Q: The target is bacterial bifunctional deaminase-reductase C-terminal domain-containing protein, from Actinomycetota, and its sequence is MTTHFYTASSLDGFIATPEHSLEWLLSQDFDLEGPMAYPAFITRIGALVMGASTYEWLLREQQAWEYTQPAWVFTHRDLPVVDGADLRFAQGSVTEVFGDIAEAAGDKDIWVVGGGDLAGQFADAGLLDEIWVQFAPVTLGDGHPLLPRDLRLELLEVARNRGFVCAHHRVIKDE
The binder is a 66-residue minibinder, and its starting sequence is SEEEEREAADFRQVMLHLMIEGNIKPPEPGESAEEVIRELERKFSPSVIRYIRERKDVLERAFGLR

Co-folded model of the target and the binder:
């Protein structure tokens, strides 16, 4: 069982604009049968974790929910629920709920959907194992940081998927 | 078949992922698969659309489209 942070980013390290638009990302050519693509990645995932901003973004105007896996949402606010979704709302530290998340994942893996600060909290706790970033051929100049932490990484794989540079790293954990 | 049902379920999750990213409302059963694809073309690149068109029969099964 491995905990992954898997996301797209601008080349200059932002996962979202302040305006919450993804047109900069979606307009870029990307092969869903190519390296490190979502269809293959999602099949290994048994449980999801996200912050409140990521959850709100997923729900913005749509009433659909894409995940069949149990999903933990870390928030101190009362957020709406979605019919048919297996949602688990949590407060406090990631270490307090990790055991439940890992149990729900079973023999599959955990995906920290985002944002970068929540992925950073998993890293701070020694609970983040691998990072996958699809770097789009775009710079944003400002926005939400990819992963606002000082981490040591080991490159596992790098590949080109159309104009994207896709990188897969292991997090090196200090004692 | 069980393999076809698994294929449709997996594809459904991928399609919902794209639709949510593109802020596109998922289709109702009985809607046109071609109209769904055209709406996605407004938001997604040629490689993504090719992936979907090659699996149009799976799209139809996954969402009950015509």
């Amino acid at each position: 069982m491995t905990t992954h942070f898997y996301t797209a980013s601008s080349l200059d390290g932002f996962i979202a604009t302040p305006e919450h638009s993804l047109e900069w990302l979606l307009s870029q050519d990307f092969d869903l049968e190519g390296p490190m693509a979502y269809p293959a990645f999602i099949t290994r995932i048994g449980a999801l974790v996200m912050g409140a901003s990521t959850y709100e973004w997923l729900l913005r105007e749509q009433q659909a929910w894409e995940y069949t896996q149990p999903a933990w949402v870390f928030t101190h606010r009362d957020l709406p629920v979605v019919d048919g979704a297996d949602l688990r709302f949590a407060q406090g530290s990631v270490t307090e709920v990790f055991g439940d998340i890992a149990e729900a994942a079973g023999d599959k893996d955990i995906w920290v959907v985002g944002g970068g600060d929540l992925a950073g909290q998993f890293a701070d706790a020694g609970l983040l194992d691998e990072i996958w970033v699809q770097f789009a051929p775009v710079t944003l100049g400002d926005g939400h940081p990819l992963l606002p932490r000082d981490l040591r990484l080991e490159l596992l794989e790098v590949a080109r998927n159309r104009g994207f540079v896709c990188a897969h790293h292991r997090v090196i954990k200090d004692e | 078949s069980e393999e076809e049902e698994r294929e449709a379920a997996d594809f459904r999750q991928v399609m919902l992922h794209l639709m949510i990213e593109g802020n596109i409302k998922p289709p109702e059963p009985g809607e046109s698969a071609e109209e769904v694809i055209r709406e996605l073309e407004r938001k997604f690149s040629p490689s993504v659309i090719r992936y979907i068109r090659e699996r149009k029969d799976v799209l139809e099964r996954a969402f009950g489209l015509r």
Both the complexes and the verdicts on binding here come from computation, not from measurement. The first round takes that starting design as the baseline and makes one mutation, Tyr51 to Phe. What was the tyrosine doing?

A: Tyr51 sits on the binder's helix 3, where it packs against Leu32 and Glu33 of the target. The mutation keeps the aromatic ring and removes only the hydroxyl. By the model, the phenylalanine version is less likely to bind, so the baseline is unchanged. Phe51 still packs on the same two target residues, so the contacts don't explain the drop. The one chemical difference is the lost hydroxyl, which suggests that a polar group at the ring's end is useful here.

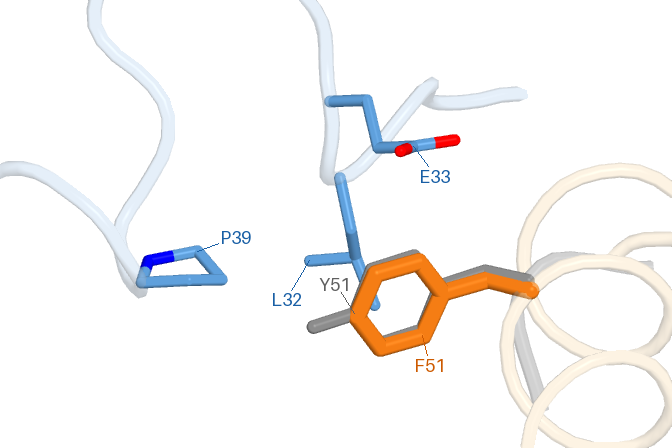
Close-up of Tyr51 to Phe, with the old side chain in gray, the new one in orange and target residues Leu32, Glu33 and Pro39 in blue. In every panel, a dashed line is a polar contact in that particular model; a bond that most other predictions lack is treated as absent in the text.

Q: The next round turns to a loop, with Asn23 to Leu. What does the asparagine touch?

A: Asn23 follows helix 1. It packs on target residues Arg60 and Glu61 and hydrogen-bonds to Glu61. Leucine is similar in size but can't form a side-chain hydrogen bond. Predicted affinity falls sharply, and the baseline stays. The model can't place the leucine variant with any confidence, so there are no new contacts to read. A likely reason is that a greasy side chain is a poor partner for two charged target residues.

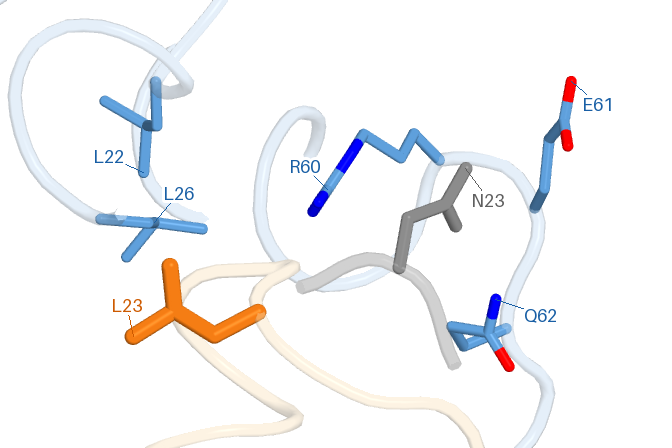
Close-up of Asn23 to Leu, laid onto the earlier design's pose, with target residues Leu22, Leu26, Arg60, Glu61 and Gln62.

Q: What about Glu21 to Trp, on helix 1?

A: Glu21 packs on the target's Leu26, and its backbone hydrogen-bonds to Arg60. Tryptophan swaps a charged side chain for a large aromatic one. The predicted effect is negative, and the mutation is dropped. Trp21 does find plenty to touch: it packs on Leu22, Trp57 and Leu58 of the target, hydrogen-bonds to Glu66, and keeps the backbone bond to Arg60. Over on helix 3, however, Ser47 loses its backbone hydrogen bond to Asp29 and Val48 loses its packing on Leu32. Perhaps the bulky ring gains its own contacts at the expense of those.

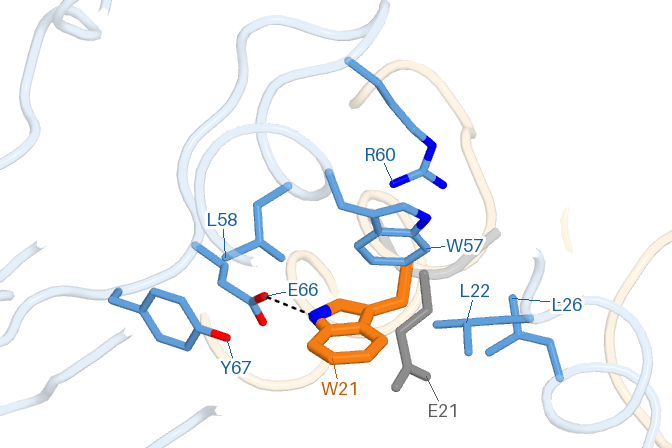
Close-up of Glu21 to Trp, with target residues Leu22, Leu26, Trp57, Leu58, Arg60, Glu66 and Tyr67.

Q: Staying on helix 1, the next mutation is Leu16 to Asn. What is the leucine's role?

A: Leu16 packs against Glu66 of the target, as does its neighbor His17, which also hydrogen-bonds to that glutamate. Asparagine is smaller than leucine, and polar. Predicted binding is reduced, so Leu16 remains. Asn16 still packs on Glu66 and its side chain hydrogen-bonds to that residue's backbone, but His17 loses both its packing on Glu66 and its hydrogen bond there. One plausible reading is that the new polar contact doesn't make up for the lost leucine bulk and the loosened histidine.

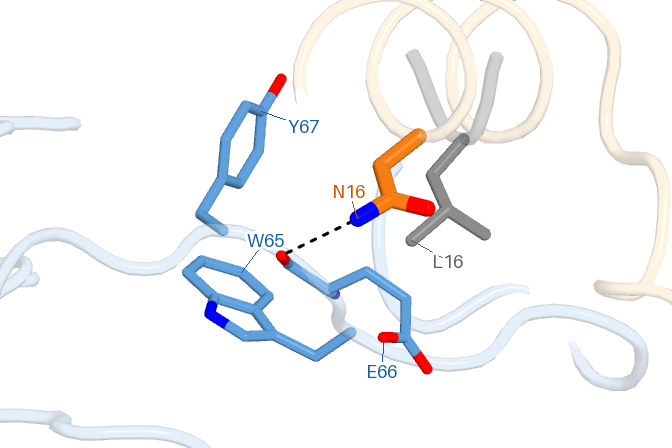
Close-up of Leu16 to Asn, with target residues Trp65, Glu66 and Tyr67.

Q: And Leu18 to Gly, two positions along?

A: Leu18 packs on the target's Leu32, one greasy side chain against another. Glycine has no side chain beyond a hydrogen, so that packing has nothing to replace it. The mutation is predicted to diminish binding by a wide margin, and the baseline holds. The modelled pose is too uncertain to list contacts for Gly18. The probable cause is the loss of the hydrophobic side chain, though glycine also tends to make a helix more flexible.

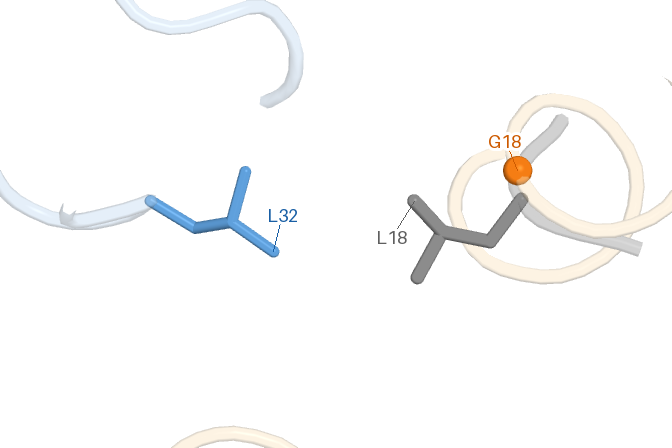
Close-up of Leu18 to Gly, with target residue Leu32.

Q: Then the loop again, with Pro26 to Leu. What does the proline contribute?

A: Pro26 packs on Ala64 of the target. Leucine is also hydrophobic, and it is longer and more flexible. By the model, the leucine variant is less likely to bind, and proline is kept. That happens even though Leu26 of the binder packs on both Gln62 and Ala64, and the backbone of the binder's Ile24 gains a hydrogen bond to Gln62. The contacts alone would suggest the opposite result. Losing proline's rigidity in the loop may be part of the cost.

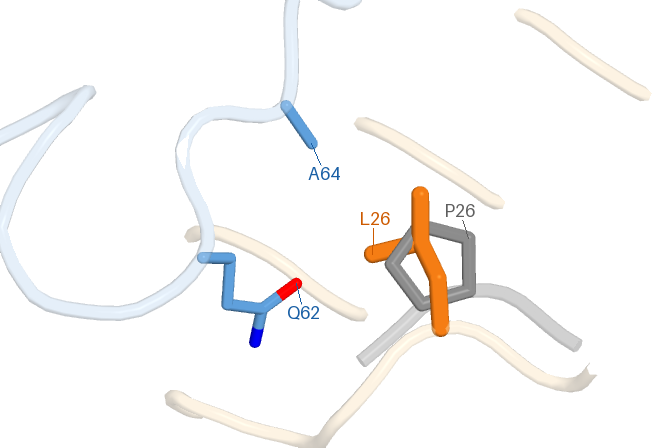
Close-up of Pro26 to Leu, with target residues Gln62 and Ala64.

Q: In the next round Phe44 becomes His, in the loop before helix 3. What does the phenylalanine rest on?

A: It packs on the target's Leu26. Histidine keeps an aromatic ring but is smaller and more polar. Predicted affinity rises, and the mutation is carried forward: the baseline now has His44. The new ring packs on Leu26 just as the old one did, so the listed contacts don't account for the gain. It may be that this spot needs a ring but tolerates, or even favors, a more polar one.

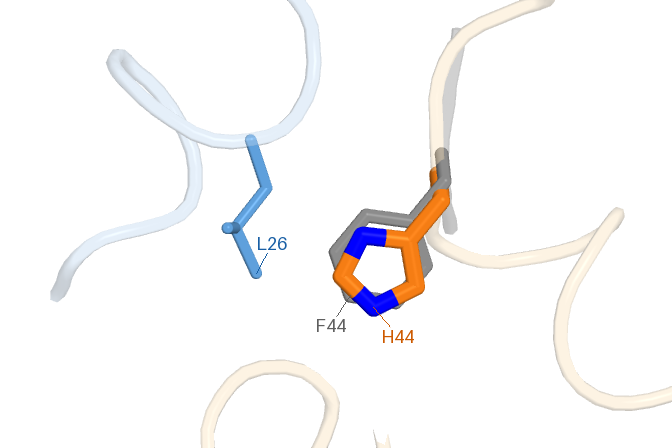
Close-up of Phe44 to His, with target residue Leu26.

Q: With His44 in place, the next mutation is Val48 to Met. What does the valine do?

A: Val48, on helix 3, packs on Leu32, the same target residue that Leu18 and Tyr51 lean on. Methionine is hydrophobic too, but longer and more flexible. The predicted effect is strongly negative, and Val48 stays. Met48 still packs on Leu32 and adds Phe30 of the target, so extra contact doesn't bring better predicted binding. The space here may simply be too tight for a longer side chain.

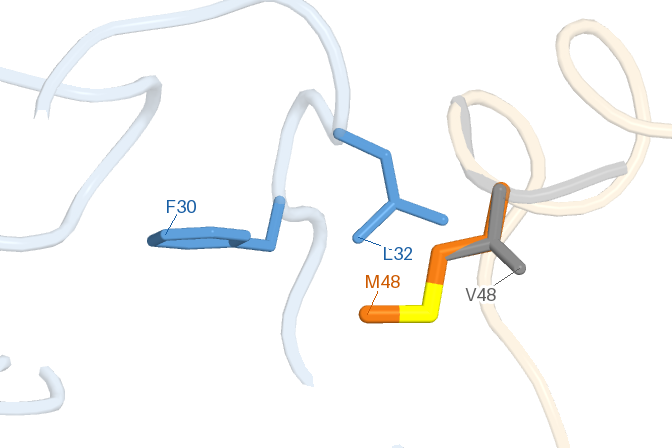
Close-up of Val48 to Met, with target residues Phe30 and Leu32.

Q: Back to position 16, this time with Leu16 to Ala. What is at stake?

A: The leucine's packing on target Glu66 is at stake. Alanine is still nonpolar, so this mutation mostly removes size. Predicted binding is reduced, and the baseline doesn't move. Ala16 packs on Trp65 instead. Around it, Val14 picks up Tyr38, Ile20 picks up Trp57, and the backbone of Ile24 hydrogen-bonds to Gln62. Against that, His17 loses its packing and its hydrogen bond to Glu66, and Ile20 loses its packing there. The likely lesson is that this position needs bulk to hold the contacts around Glu66.

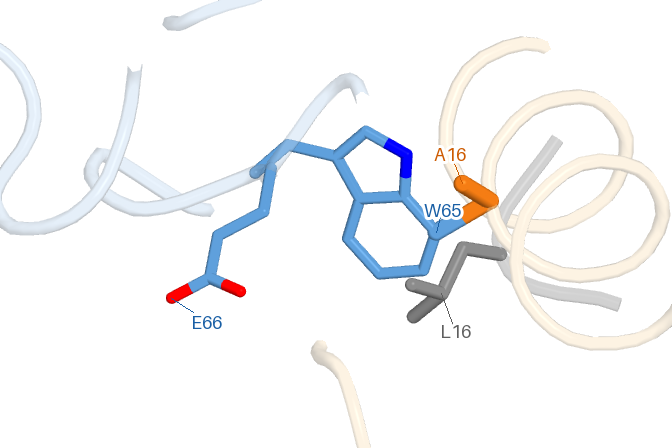
Close-up of Leu16 to Ala, with target residues Trp65 and Glu66.

Q: Leu16 to Asn also comes up again, now with His44 in the baseline. Does the new background matter?

A: The leucine's contact is the same as before, packing on Glu66, and the question is whether asparagine fares differently beside His44. It doesn't: the variant is again less likely to bind, by the model, and Leu16 is retained. Asn16 packs on Glu66, this time without the hydrogen bond to its backbone, while Ile20 loses its packing on Ala64 and Trp65. Which neighbors suffer differs between the two backgrounds, but the direction is the same, in keeping with a need for a large hydrophobic side chain.

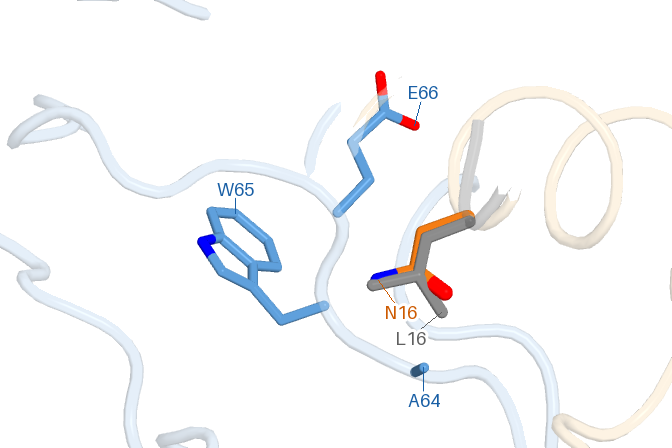
Close-up of Leu16 to Asn in the His44 background, with target residues Ala64, Trp65 and Glu66.

Q: Position 18 returns as well, with Leu18 to Met. Is that a gentler change than glycine?

A: It is chemically gentler, since methionine is hydrophobic and of similar size, and Leu18's job is to pack on the target's Leu32. Even so, predicted affinity falls, though not as steeply as with glycine, and leucine stays. Met18 packs on the same Leu32, so the contact list shows no difference. Perhaps the side chain's shape matters as well as its greasiness, with methionine's flexibility counting against it.

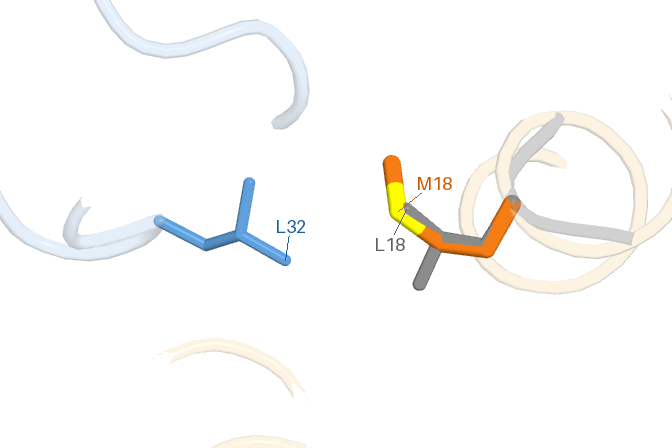
Close-up of Leu18 to Met, with target residue Leu32.

Q: Next is a charged position, Arg55 to Lys on helix 3. What does the arginine hold?

A: Arg55 forms a salt bridge with Glu33 of the target. Lysine keeps the positive charge but carries it on a smaller group. The outcome is a plain drop in predicted binding, so the arginine remains. Lys55 makes only slight contact with Glu33 and the salt bridge is gone. Having the right charge doesn't seem to be enough if the side chain doesn't engage its partner.

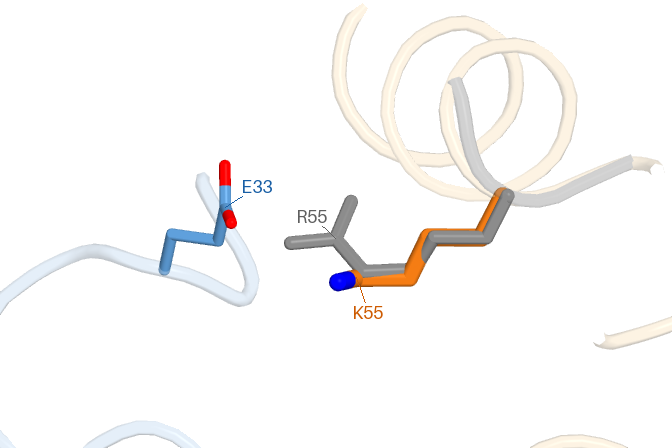
Close-up of Arg55 to Lys, with target residue Glu33.

Q: Ser45 to Ala comes next, right beside His44. What does the serine do?

A: Ser45 packs on target Asp29 and hydrogen-bonds to it. Alanine is about the same size but can't make that bond with its side chain. The mutation is predicted to boost binding, and it is accepted, so the baseline now carries both His44 and Ala45. Ala45 still packs on Asp29, and the backbone of Glu21 gains a hydrogen bond to Arg60 that the previous baseline's model lacked. The serine's bond looks dispensable, possibly because Ser47 also hydrogen-bonds to Asp29.

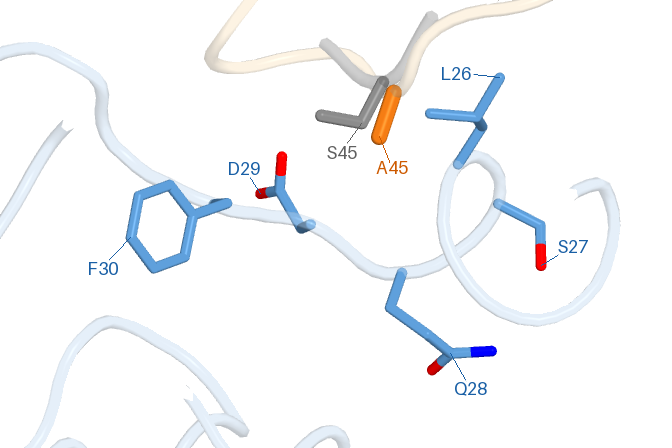
Close-up of Ser45 to Ala, with target residues Leu26, Ser27, Gln28, Asp29 and Phe30.

Q: What happens with Lys25 to Ile, in the loop after helix 1?

A: Lys25 has only a marginal contact, with the target's Gln62. Isoleucine replaces a long, charged side chain with a greasy one. Predicted affinity falls by a large amount, and Lys25 is kept. Ile25 touches Gln62 as lightly as the lysine did. Elsewhere, Gln13 gains a hydrogen bond to Thr68, while Glu21 loses its backbone bond to Arg60. Those shifts hardly explain so large a fall, and the cause remains open.

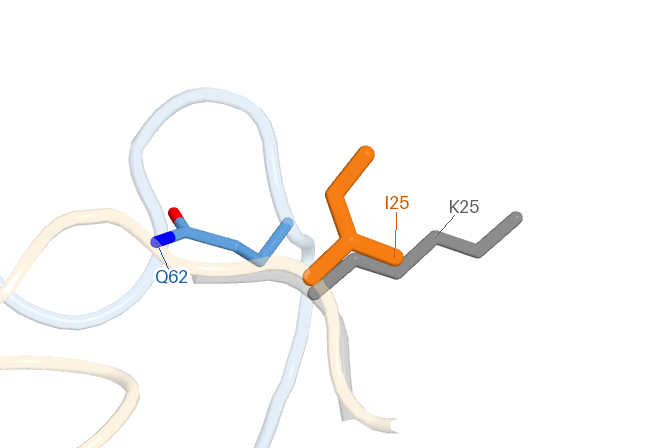
Close-up of Lys25 to Ile, with target residue Gln62.

Q: Ile20 to Leu looks conservative. What does Ile20 touch?

A: A good deal: it packs on Leu58, Ala64, Trp65 and Glu66 of the target, and its backbone hydrogen-bonds to Arg60. Leucine has the same atoms, branched differently. The model nonetheless puts this variant far below the baseline, which is unchanged. Leu20 packs on Trp57, Leu58 and Glu61, losing Ala64, Trp65, Glu66 and the backbone bond. Glu21 also loses its backbone bond to Arg60, and Asn23 its packing there. The isoleucine's shape probably suits this crowded spot in a way leucine's doesn't.

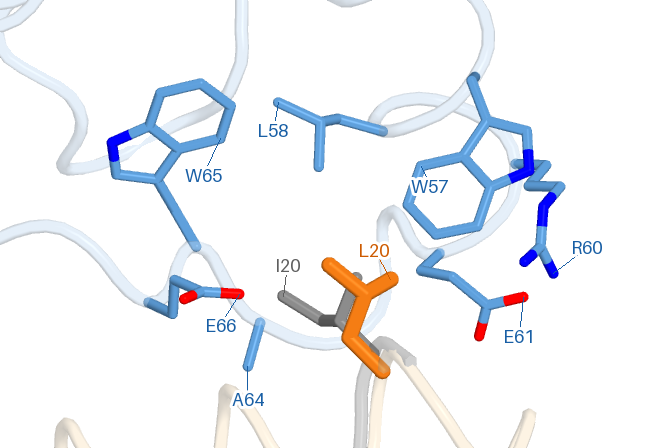
Close-up of Ile20 to Leu, with target residues Trp57, Leu58, Arg60, Glu61, Ala64, Trp65 and Glu66.

Q: Now the start of the helix 1 contacts, with Gln13 to Arg. What is the glutamine's part?

A: Gln13 hydrogen-bonds to Gln69 of the target, a match between two polar, uncharged side chains. Arginine is longer and positively charged. Binding is predicted to be much weaker, and Gln13 stays in place. Arg13 packs on Ile42 instead, and the bond to Gln69 disappears. A likely reason is that a charged side chain against a greasy residue is a poor exchange for that hydrogen bond.

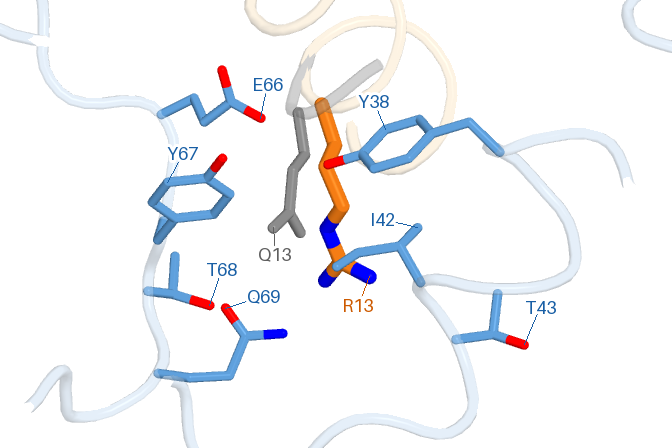
Close-up of Gln13 to Arg, with target residues Tyr38, Ile42, Thr43, Glu66, Tyr67, Thr68 and Gln69.

Q: And its neighbor, Val14 to His?

A: Val14 packs on the target's Pro39, a small hydrophobic contact. Histidine is larger and more polar. The predicted effect is negative, and large, so the valine is retained. His14 still packs on Pro39. At a distance, Ser47 gains a side-chain hydrogen bond to the backbone of Phe30 but loses the one to Arg162. The polar ring is probably a poorer match for proline than valine is.

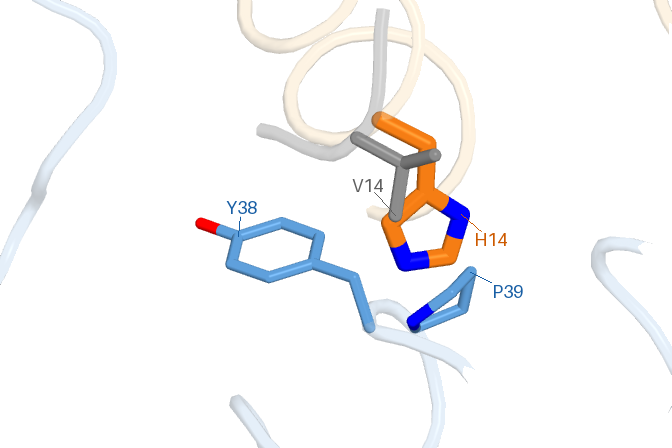
Close-up of Val14 to His, with target residues Tyr38 and Pro39.

Q: Position 48 comes up once more, with Val48 to Thr. How does that differ from methionine?

A: Threonine is almost the same size and shape as valine but has a hydroxyl, so this mutation tests polarity more than length. Val48 is still packing on Leu32 of the target. Predicted binding is reduced, less drastically than with methionine, and the baseline keeps its valine. Thr48 only grazes Asp29, Phe30 and Leu32. The hydroxyl likely weakens the greasy contact with Leu32.

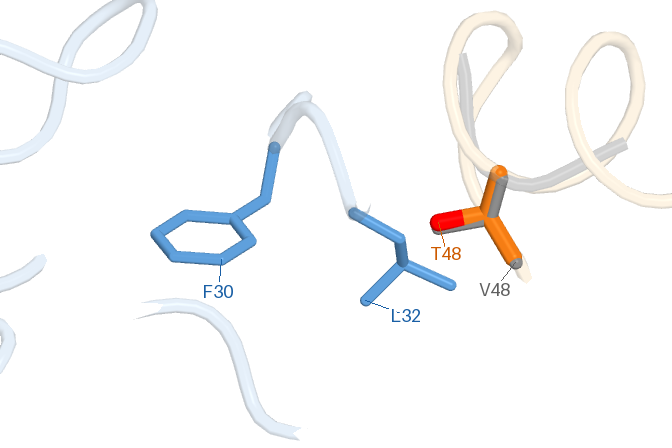
Close-up of Val48 to Thr, with target residues Phe30 and Leu32.

Q: Which design is the overall best, then?

A: It is the baseline with two mutations, Phe44 to His and Ser45 to Ala, which is predicted to bind better than the starting design. Its sequence is SEEEEREAADFRQVMLHLMIEGNIKPPEPGESAEEVIRELERKHAPSVIRYIRERKDVLERAFGLR

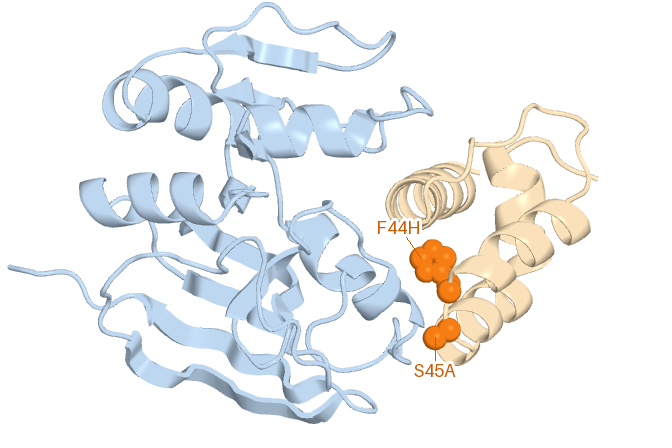
The whole final complex, with the target in pale blue, the binder in pale orange and the side chains that differ from the start, His44 and Ala45, as orange spheres.

Q: What does this target want from a binder?

A: The predictions favor a hydrophobic core of particular shapes. Leucine at 18 and valine at 48 both pack on target Leu32, and every replacement tried at either position lowers predicted binding. Isoleucine at 20, leucine at 16 and valine at 14 extend that surface toward Trp65, Glu66 and Pro39. Shrinking these side chains, making them polar, or swapping in a longer or differently branched one is best avoided, even when the new residue touches more of the target.

Around the core, specific polar partners are favored: glutamine at 13 for Gln69, asparagine at 23 for Arg60 and Glu61, and arginine rather than lysine at 55 for Glu33. Tyrosine at 51 does better than phenylalanine. His17 and Ser47 also make hydrogen bonds, to Glu66 and to Asp29 and Arg162, but neither was mutated, so their importance is inferred from contacts alone.

The loops are mixed. Proline at 26 and lysine at 25 are favored over the one hydrophobic alternative tried at each, for reasons the contacts leave unclear. At 44 a histidine ring against Leu26 is preferred to phenylalanine, and at 45 a small alanine beside Asp29 is preferred to serine. Two spots remain untested: Arg50 lies near the target's Arg162, and Glu54 near its Glu33, each pairing like charges. Changing either is a reasonable idea, but nothing here shows that it would help.